# Recognition of ribonuclease BN by a designed nanobody

The surface that the nanobody covered on ribonuclease BN, from Pseudomonadota, centered on a short helix bordered by loops. Alanines made much of the helix shallow and nonpolar, while histidines offered hydrogen-bonding partners.

Target sequence, possibly one domain of the protein: MNVRVLGCSGAISSASDAAHDPGGTTALLVDEDILIDAGTGVAVLTDDELALVDHVFLTHSHLDHIAYLPLMIDAVGDARDTPVTVHASRATLDILQAHIFNNLIWPDFTRIPSPDAPGVRFEALETGEHVTLNGRTVTGLPARHTVPSMGFAITSDTACLAFSGDTTSNPEFWATVCALPGLRHVIVETAYPDAQIALAHAAHHYCPSLVADDLRGVQMKAELLISHLKPPHGAQILDELRAALPGVSLRALRAGEVLIL

Starting nanobody: QLQLVESGGGLVQPGGSLRLSCAASGFTFSDYAMAWVRQPHGKGLEYIATIGKEPTDIWYSDSVKGRFTISRDNAKNTLYLQMNSLKPEDTAMYYCARLDIYESDDVPGYKGQGTQVTVSS

A model of the two together, with the target as the first chain:
């Protein structure tokens, strides 16, 4: 199972350095056919690669996680015989239906080209539920954000990767992921430095001290991959995490990297 | 048109109490997270408490936790700070702030003119 990081930025940036560029906003490609979030990072896929995506899992409805979903559904319509299936909480799917796929912002591809053969199909997935797709299992994980939100565990036969999505302090997430068999990586957001802890709470994001508090007394054997870093604070956030979590393996997640599980 | 007007500051003895109020106008108050921020003379701004759109979504800095209580009344467009067990270190200008989570820099959203709190024997 391959997880390709298409984008892991917490914000859009016009300036980039390929060695330090997080790419566009959040999107992870599992093998060829499963997309986890549809941020601006999706733009790196060719038309042929995009047409192979059968399933999209959404953490929540914020624009930096869904921005390319309406565009990709339209773009692949002529190349596909089957709908793209979008998996998210009912609350997230209702937001998409009401505010995006409503024939005002975007055509309602849940009914286009026809109700019997739509461009997109919605499938509700709640925290603790799972979907198995050709030997890969995607499971909803708890998250705390300003809108309904979840993370995902992605499990192959031999290994597991956990993805926090956007969240603030949530000990339940860590308790859940640390019980997963074969856990190798945890992709966890840390959007703010500790100096901005008030903003981290208000926006429902992590800062390093909140991550460290939640990991107090937890033996984290998996590697932490830090995502959603808000410029210009990326280096400061990583330094604070390393200082607060001695003995935990952690690094910044990088756009374009492939995690082999 | 956006206005945040703080009141309730004053001179108080150590161990005393004050209640700050912030009247909000020119925006939909219930749509925003709010904060109290203080500035001791000659020092930087310190966030001391935040409250989300949900009134139970509350954070306190360690310097005030257990002594101060933030609350909001969305029907009156008003933010409150109940300050108990006041210390000389609490002497500062206190500002009501609207939190704009969409800012690209570290500056707080809109804040009012402030109200002075002085804790002195």
């Amino acid at each position: 199972m391959n997880v390709r990081v298409l984008g892991c930025s917490g914000a859009i940036s016009s300036a980039s350095d390929a060695a330090h560029d997080p790419g566009g906003t959040t999107a992870l490609l599992v093998d060829e056919d499963i997309l986890i979030d549809a941020g601006t990072g999706v733009a790196v896929l060719t038309d042929d690669e995009l047409a192979l995506v059968d399933h999209v899992f959404l953490t929540h409805s914020h624009l930096d996680h869904i921005a390319y979903l309406p565009l990709m559904i339209d773009a692949v319509g002529d190349a596909r015989d089957t709908p793209v299936t979008v998996h998210a909480s009912r609350a997230t799917l209702d937001i998409l239906q009401a505010h995006i796929f409503n024939n005002l912002i975007w055509p309602d591809f849940t009914r286009i080209p026809s109700p019997d053969a739509p461009g997109v199909r919605f499938e509700a997935l709640e925290t603790g539920e799972h979907v198995t797709l050709n030997g890969r299992t995607v499971t909803g994980l708890p998250a705390r954000h300003t809108v309904p939100s979840m993370g995902f565990a992605i499990t192959s036969d031999t290994a597991c990767l956990a993805f926090s999505g956007d969240t603030t302090s949530n000990p339940e997430f860590w308790a859940t992921v640390c019980a997963l068999p074969g856990l190798r990586h945890v992709i966890v957001e840390t959007a703010y430095p500790d100096a901005q802890i008030a903003l981290a709470h208000a926006a429902h994001h992590y800062c390093p001290s909140l991550v460290a508090d939640d990991l107090r007394g937890v033996q984290m054997k998996a590697e932490l991959l830090i995502s959603h870093l808000k410029p210009p604070h990326g280096a400061q956030i990583l330094d604070e995490l390393r200082a607060a979590l001695p003995g935990v393996s952690l690094r910044a997640l990088r756009a374009g990297e492939v995690l082999i599980l | 048109q956006l206005q945040l007007v703080e009141s309730g500051g004053g001179l108080v003895q150590p161990g005393g109490s004050l209640r700050l109020s912030c009247a909000a106008s020119g925006f939909t108050f219930s749509d925003y997270a709010m904060a109290w921020v203080r500035q001791p003379h000659g020092k930087g701004l310190e966030y001391i408490a935040t409250i989300g759109k949900e009134p139970t979504d509350i954070w306190y800095s360690d310097s005030v936790k257990g002594r101060f209580t933030i609350s909001r009344d969305n029907a009156k467009n008003t933010l409150y700070l109940q300050m108990n067990s006041l210390k000389p270190e609490d002497t500062a200008m206190y500002y009501c702030a609207r939190l704009d989570i969409y800012e690209s820099d570290d500056v707080p959203g809109y804040k009012g003119q402030g109200t002075q709190v002085t804790v002195s024997s």

Numbering is sequential along each chain and follows no antibody scheme. Initially, binder Tyr47 and Thr50 rested against target Ala198, and binder Ile101 against target Ala203. Binder Trp59 covered target Ile197, Ala198 and His201, hydrogen-bonding to the last, while binder Asp57 hydrogen-bonded to target His204.

All structures and effects came from computation, not from experiment. Each variant was built from and compared with the best design so far, called the reference.

## 1. p.Ala33Tyr/p.Ile101Thr/p.Asp106Ser

This triple edit was computed to be strongly unfavorable, with no reliable binding pose. Binder Ala33 had grazed target Ala202, and binder Asp106 target Gln196 and His233. Crowding by tyrosine or a polar threonine against target Ala203 could have been responsible, but the effects were inseparable.

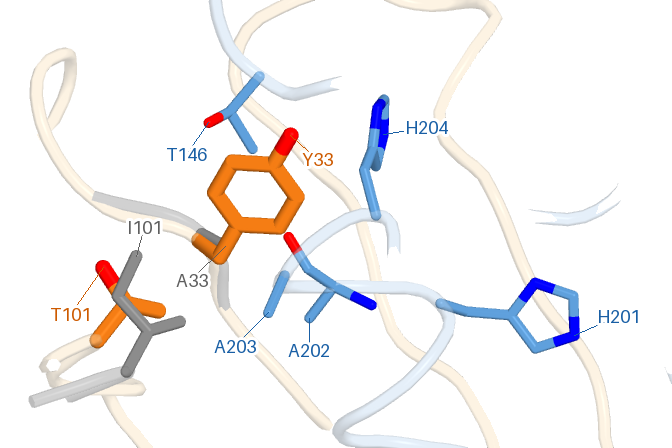
Binder p.Ala33Tyr/p.Ile101Thr on the reference pose near target His201 to His204, with old side chains gray, new ones orange and target residues blue. Dashes in these pictures mark polar contacts in a single prediction; the text goes by what most predictions agree on, which may be fewer bonds.

## 2. p.Leu99Asp

Computed binding went down sharply with p.Leu99Asp. Binder Leu99, in the third complementarity-determining region (CDR3), had lightly touched target Leu199 and Ala202. The variant could not be placed confidently, perhaps because these nonpolar neighbors could not compensate a carboxylate for losing water.

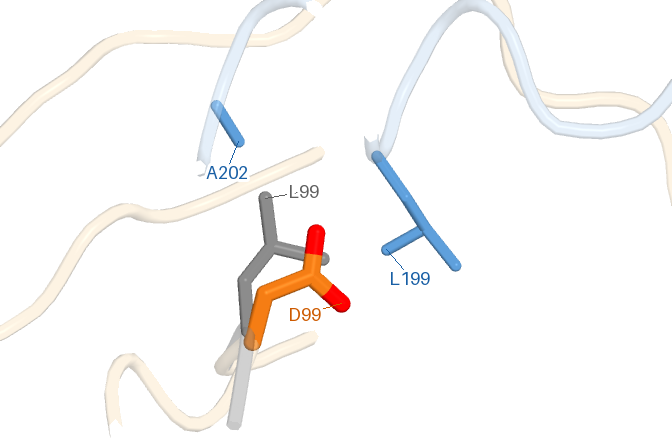
Binder p.Leu99Asp on the reference pose, beside target Leu199 and Ala202.

## 3. p.Ile101Ser

The p.Ile101Ser variant was predicted to bind far worse, and its orientation was uncertain. Isoleucine had supplied a hydrocarbon surface for the methyl group of target Ala203. Serine was probably too short and polar to replace it.

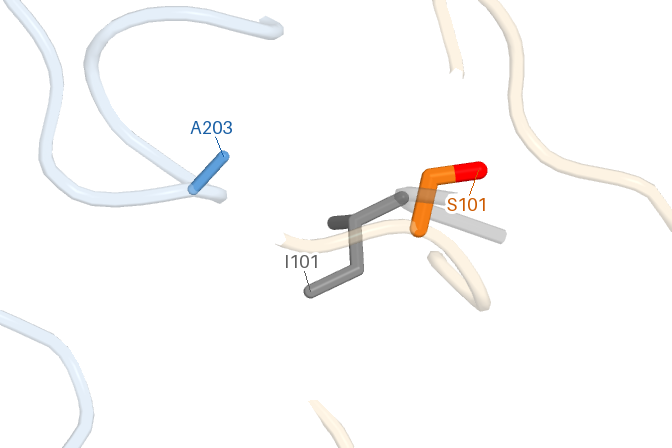
Binder p.Ile101Ser beside target Ala203.

## 4. p.Leu99Tyr

The predicted effect of p.Leu99Tyr was strongly negative, and no dependable pose emerged. With both aspartate and tyrosine disfavored, the space beside target Leu199 and Ala202 seemed to suit a moderately sized aliphatic residue, however light its contacts.

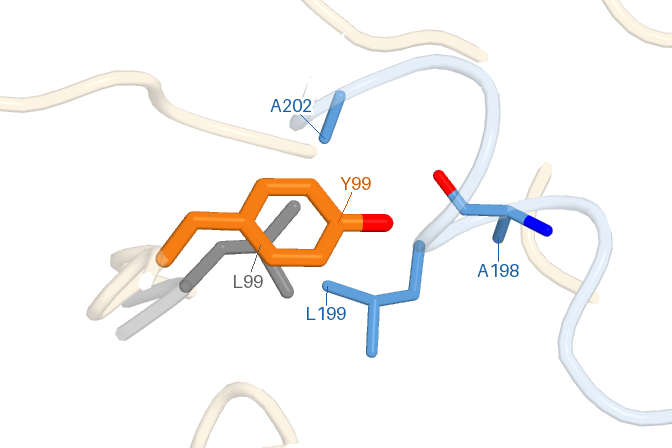
Binder p.Leu99Tyr with target Ala198, Leu199 and Ala202.

## 5. p.Asp57Thr/p.Trp59Tyr/p.Asp106Ser

Together, these edits were computed to be highly unfavorable, leaving the pose unresolved. Threonine lacked the carboxylate that had faced target His204, and tyrosine offered a smaller ring to target Ile197, Ala198 and His201. Either loss could have mattered, as could the edit at the lightly engaged binder Asp106.

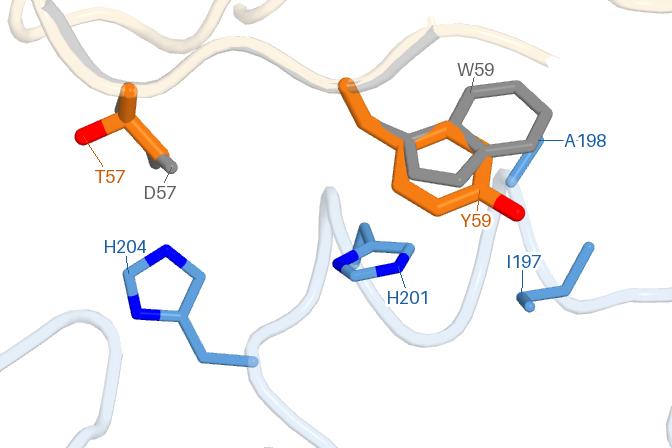
Binder p.Asp57Thr/p.Trp59Tyr on the reference pose, with target Ile197, Ala198, His201 and His204.

## 6. p.Ile101Phe

Computed binding was essentially unchanged by p.Ile101Phe. The ring lay against target Ala202 as well as Ala203, suggesting room for a larger nonpolar group. The added contact brought no evident advantage, and isoleucine stayed.

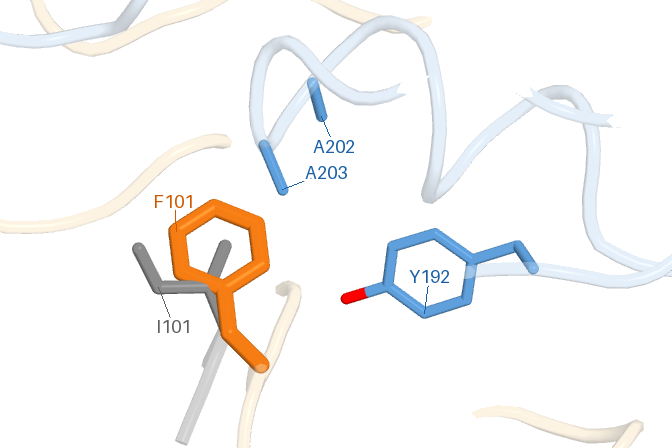
Binder p.Ile101Phe with target Tyr192, Ala202 and Ala203.

## 7. p.Asp106Pro

The predicted effect of p.Asp106Pro was neutral. Aspartate's marginal contacts with target Gln196 and His233 gave way to packing of the proline ring against target Tyr192, apparently an even trade. The starting design remained the reference.

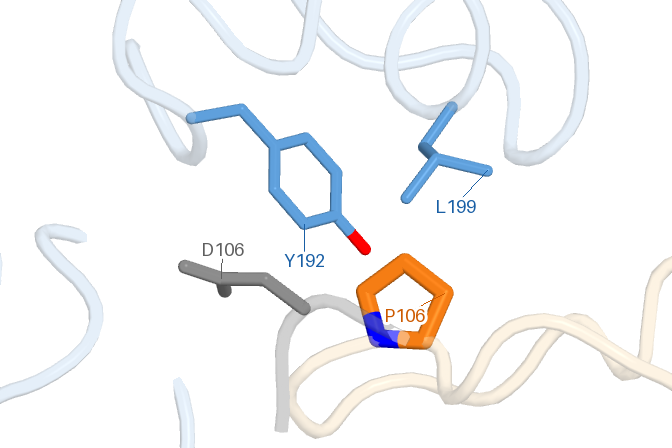
Binder p.Asp106Pro near target Tyr192 and Leu199, with the reference overlaid on the new pose.

## 8. p.Asp57Leu

With p.Asp57Leu, the nanobody was predicted to bind much worse and had no trustworthy placement. Leucine resembled aspartate in shape but could not keep its hydrogen bond to target His204, suggesting that this CDR2 position depended on polar recognition.

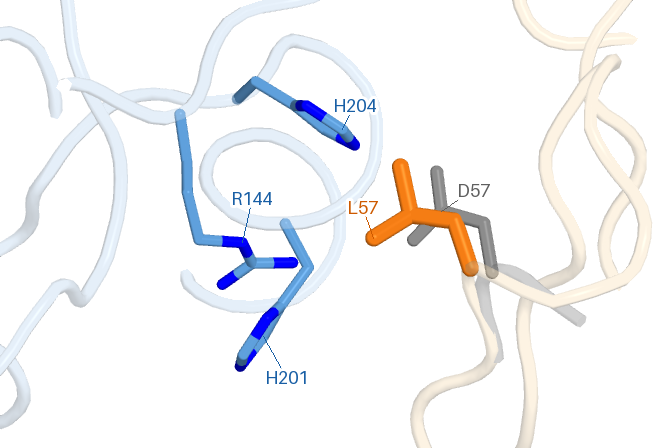
Binder p.Asp57Leu on the reference pose, near target Arg144, His201 and His204.

## 9. p.Tyr102Arg/p.Ser104Gly/p.Asp105Gly

Computed binding went up with these CDR3 edits, and the variant became the reference. None of the old residues had consistently touched the target. Now binder Arg102 brushed target Tyr192 and Lys230, binder Gly104 target Ala11 and Lys230, and binder Gly105 target Tyr192. Such faint contacts explained little, although the glycines may have let the loop settle closer.

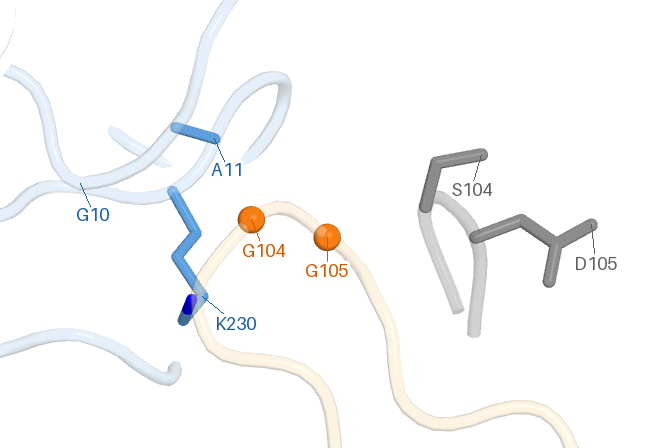
Binder p.Ser104Gly/p.Asp105Gly near target Gly10, Ala11 and Lys230, with the earlier binder overlaid on the new pose.

## 10. p.Ile101Val

The edit p.Ile101Val was computed to be unfavorable. In the new reference, binder Ile101 spanned target Ala202 and Ala203, whereas valine reached only Ala203. Being one carbon smaller, it probably covered the helix less well.

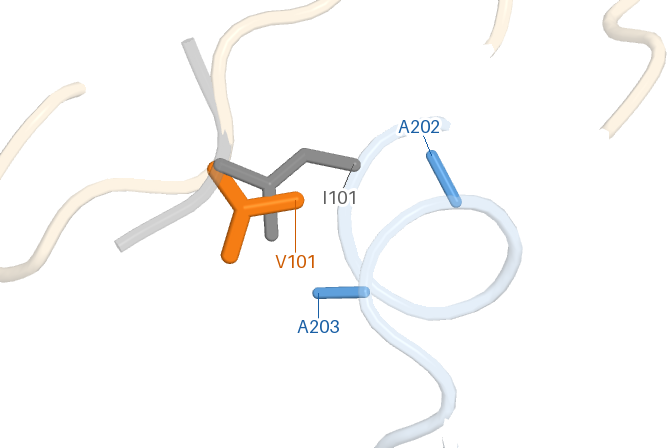
Binder p.Ile101Val beside target Ala202 and Ala203.

## 11. p.Val107Ile

The predicted effect of p.Val107Ile was positive, and the edit was carried forward. Valine had leaned on target Leu199; isoleucine kept that contact and added target Tyr192. The extra carbon plausibly helped bridge the two hydrophobic surfaces.

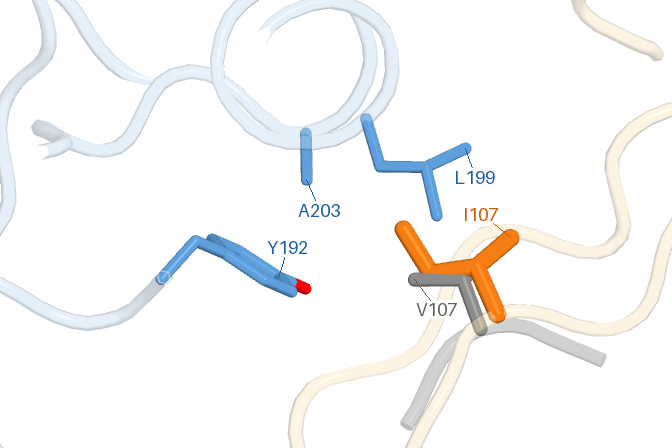
Binder p.Val107Ile with target Tyr192, Leu199 and Ala203.

## 12. p.Ile101Trp/p.Arg102Phe/p.Glu103Ile

This variant was predicted to bind far worse and lacked a credible pose. Binder Glu103 had hydrogen-bonded to target His62 and His205, with a backbone hydrogen bond to target Lys230. Isoleucine could make no side-chain hydrogen bonds, though tryptophan's bulk against the helix or the loss of arginine's charge may also have contributed.

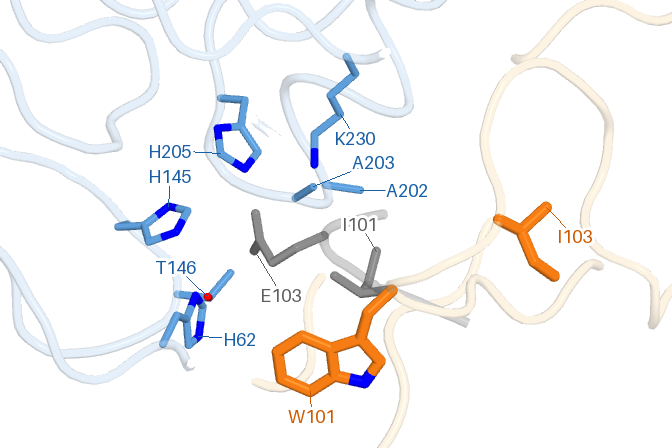
Binder p.Ile101Trp/p.Glu103Ile on the reference pose, with target His62, Ala202, Ala203, His205 and Lys230.

## 13. p.Ile101Val/p.Ile107Gly/p.Gly109Glu

Computed binding went down steeply with this combination. Binder Val101 still met target Ala202 and Ala203, but binder Gly107 lost target Tyr192 and only skimmed Leu199, and binder Glu109 found no steady partner. Binder Tyr47 also lost its packing on target Leu199, and binder Glu103 its hydrogen bond to target His62. A new backbone hydrogen bond between binder Arg102 and target Tyr192 apparently did not compensate.

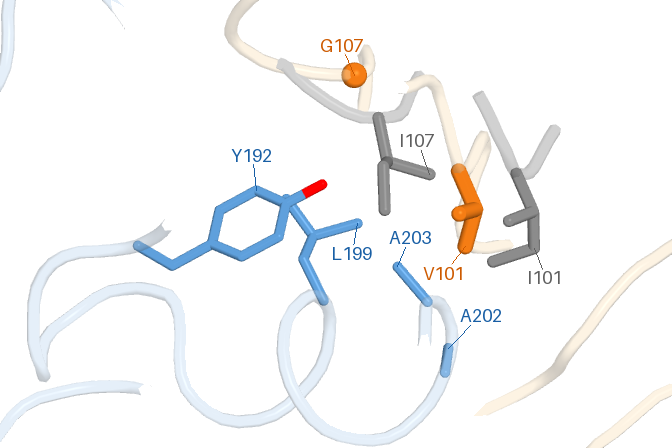
Binder p.Ile101Val/p.Ile107Gly with target Tyr192, Leu199, Ala202 and Ala203.

## 14. p.Asp57Thr/p.Leu99Ile/p.Gly104Tyr

The joint predicted effect was strongly negative, and the complex could not be modelled confidently. Binder Gly104 had lain near target Ala11 and Lys230, where tyrosine may not have fitted. The other edits altered the partners of target His204, Leu199 and Ala202, so no single cause could be assigned.

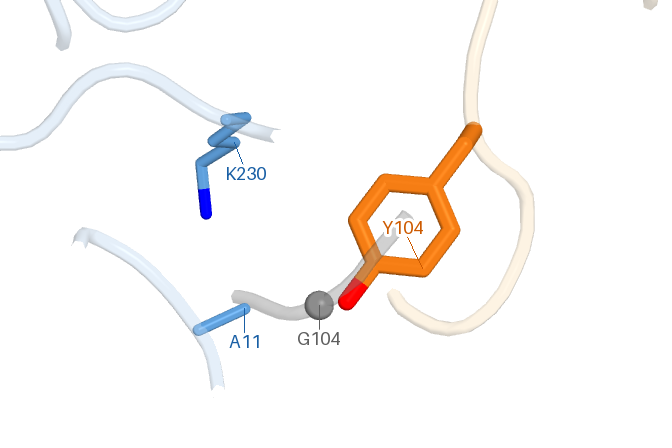
Binder p.Gly104Tyr on the reference pose, near target Ala11 and Lys230.

## 15. p.Glu103Ala

On its own, p.Glu103Ala was computed to be highly unfavorable, giving no reliable pose. Alanine removed a negative charge near target Asp64 and Asp166, but also the group suited to bonding with target His62 and His205. Glutamate's interactions seemingly outweighed any repulsion.

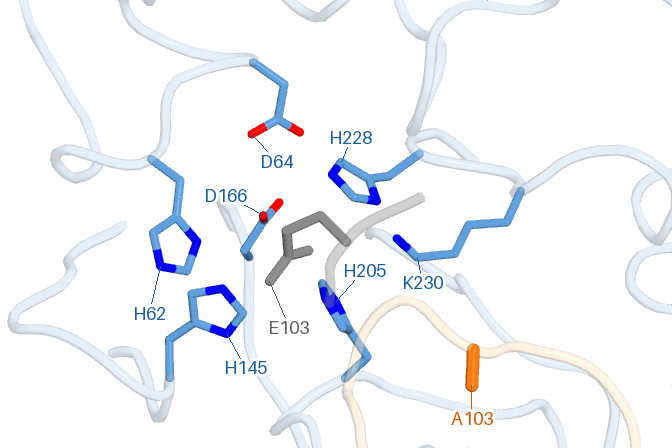
Binder p.Glu103Ala on the reference pose, among target His62, Asp64, His145, Asp166 and His205.

## 16. p.Ile107Gly/p.Pro108Lys/p.Gly109Glu

This variant was predicted to bind better and became the reference. Binder Gly107 gave up isoleucine's packing for glancing contacts with target Tyr192, Gln196 and Leu199. Binder positions 108 and 109, previously unengaged, now met target Leu199, lysine lightly and glutamate more fully, presumably through its methylene groups.

Elsewhere, binder Tyr47 gained packing on target Ile197, binder Leu99 reached target Ala198, and binder Arg102 formed a backbone hydrogen bond with target Lys230. Binder Trp59 lost target Ala198, and binder Glu103 its hydrogen bond to target His62. Two edits were shared with variant 13, so the reversal pointed to replacing binder Pro108, keeping Ile101, or both.

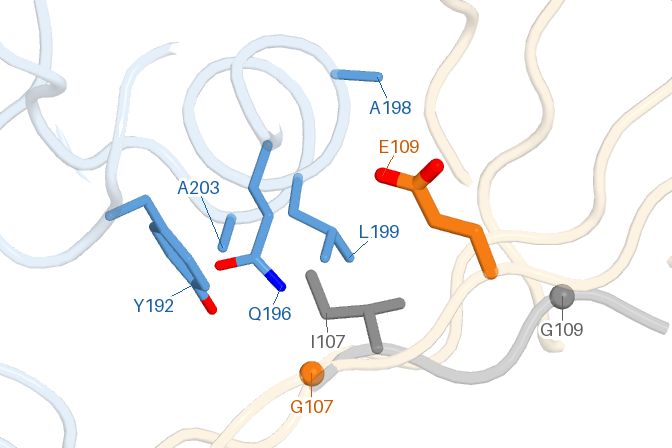
Binder p.Ile107Gly/p.Gly109Glu with target Tyr192, Gln196, Ala198 and Leu199.

## 17. p.Lys108Leu

Computed binding went down greatly with p.Lys108Leu. Leucine lost lysine's slight contact with target Leu199, and the pose shifted. Binder Tyr47, Leu99 and Ile101 lost their packing on target Ile197, Ala198 and Ala202, respectively, while binder Trp59 and Glu103 gained target Ala198 and Ala11. Lysine may therefore have acted indirectly, through the seating of the loop.

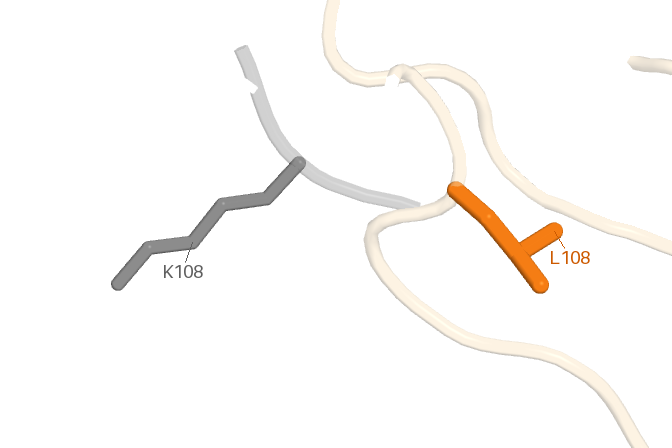
Binder p.Lys108Leu, with the reference overlaid on the new pose and no target residue close enough to draw.

## The final design and the target's preferences

Variant 16 was the best overall and was predicted to bind far better than the start, with a confidently modelled interface. It carried p.Tyr102Arg/p.Ser104Gly/p.Asp105Gly/p.Val107Gly/p.Pro108Lys/p.Gly109Glu.

Final nanobody: QLQLVESGGGLVQPGGSLRLSCAASGFTFSDYAMAWVRQPHGKGLEYIATIGKEPTDIWYSDSVKGRFTISRDNAKNTLYLQMNSLKPEDTAMYYCARLDIREGGDGKEYKGQGTQVTVSS

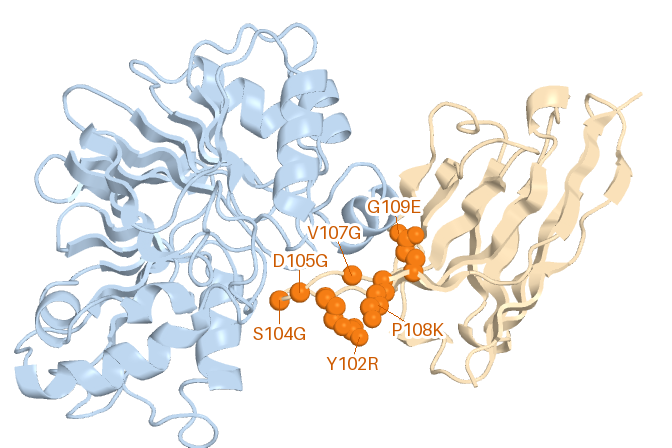
The final complex, with the target pale blue, the binder pale orange and side chains differing from the start as orange spheres.

Along the target helix, the predictions favored nonpolar coverage by binder Tyr47, Thr50, Trp59 and Leu99, with isoleucine or phenylalanine at 101 and Glu109 lying against target Leu199. Target histidines called for hydrogen-bonding partners: binder Trp59 for His201, Asp57 for His204, Glu103 for His205 and, less critically, Asp106 for His233.

At the neighboring target loops, the predictions favored a glycine-rich CDR3. Backbone hydrogen bonds joined binder Gly104 to target Ile12, and binder Arg102, Glu103 and Gly105 to target Lys230. Glycine at binder 107 was favored only alongside Ile101, Lys108 and Glu109. The clearest binder changes to avoid were leucine at 57 or 108, aspartate or tyrosine at 99, a smaller or polar residue at 101, and removal of the carboxylate at 103.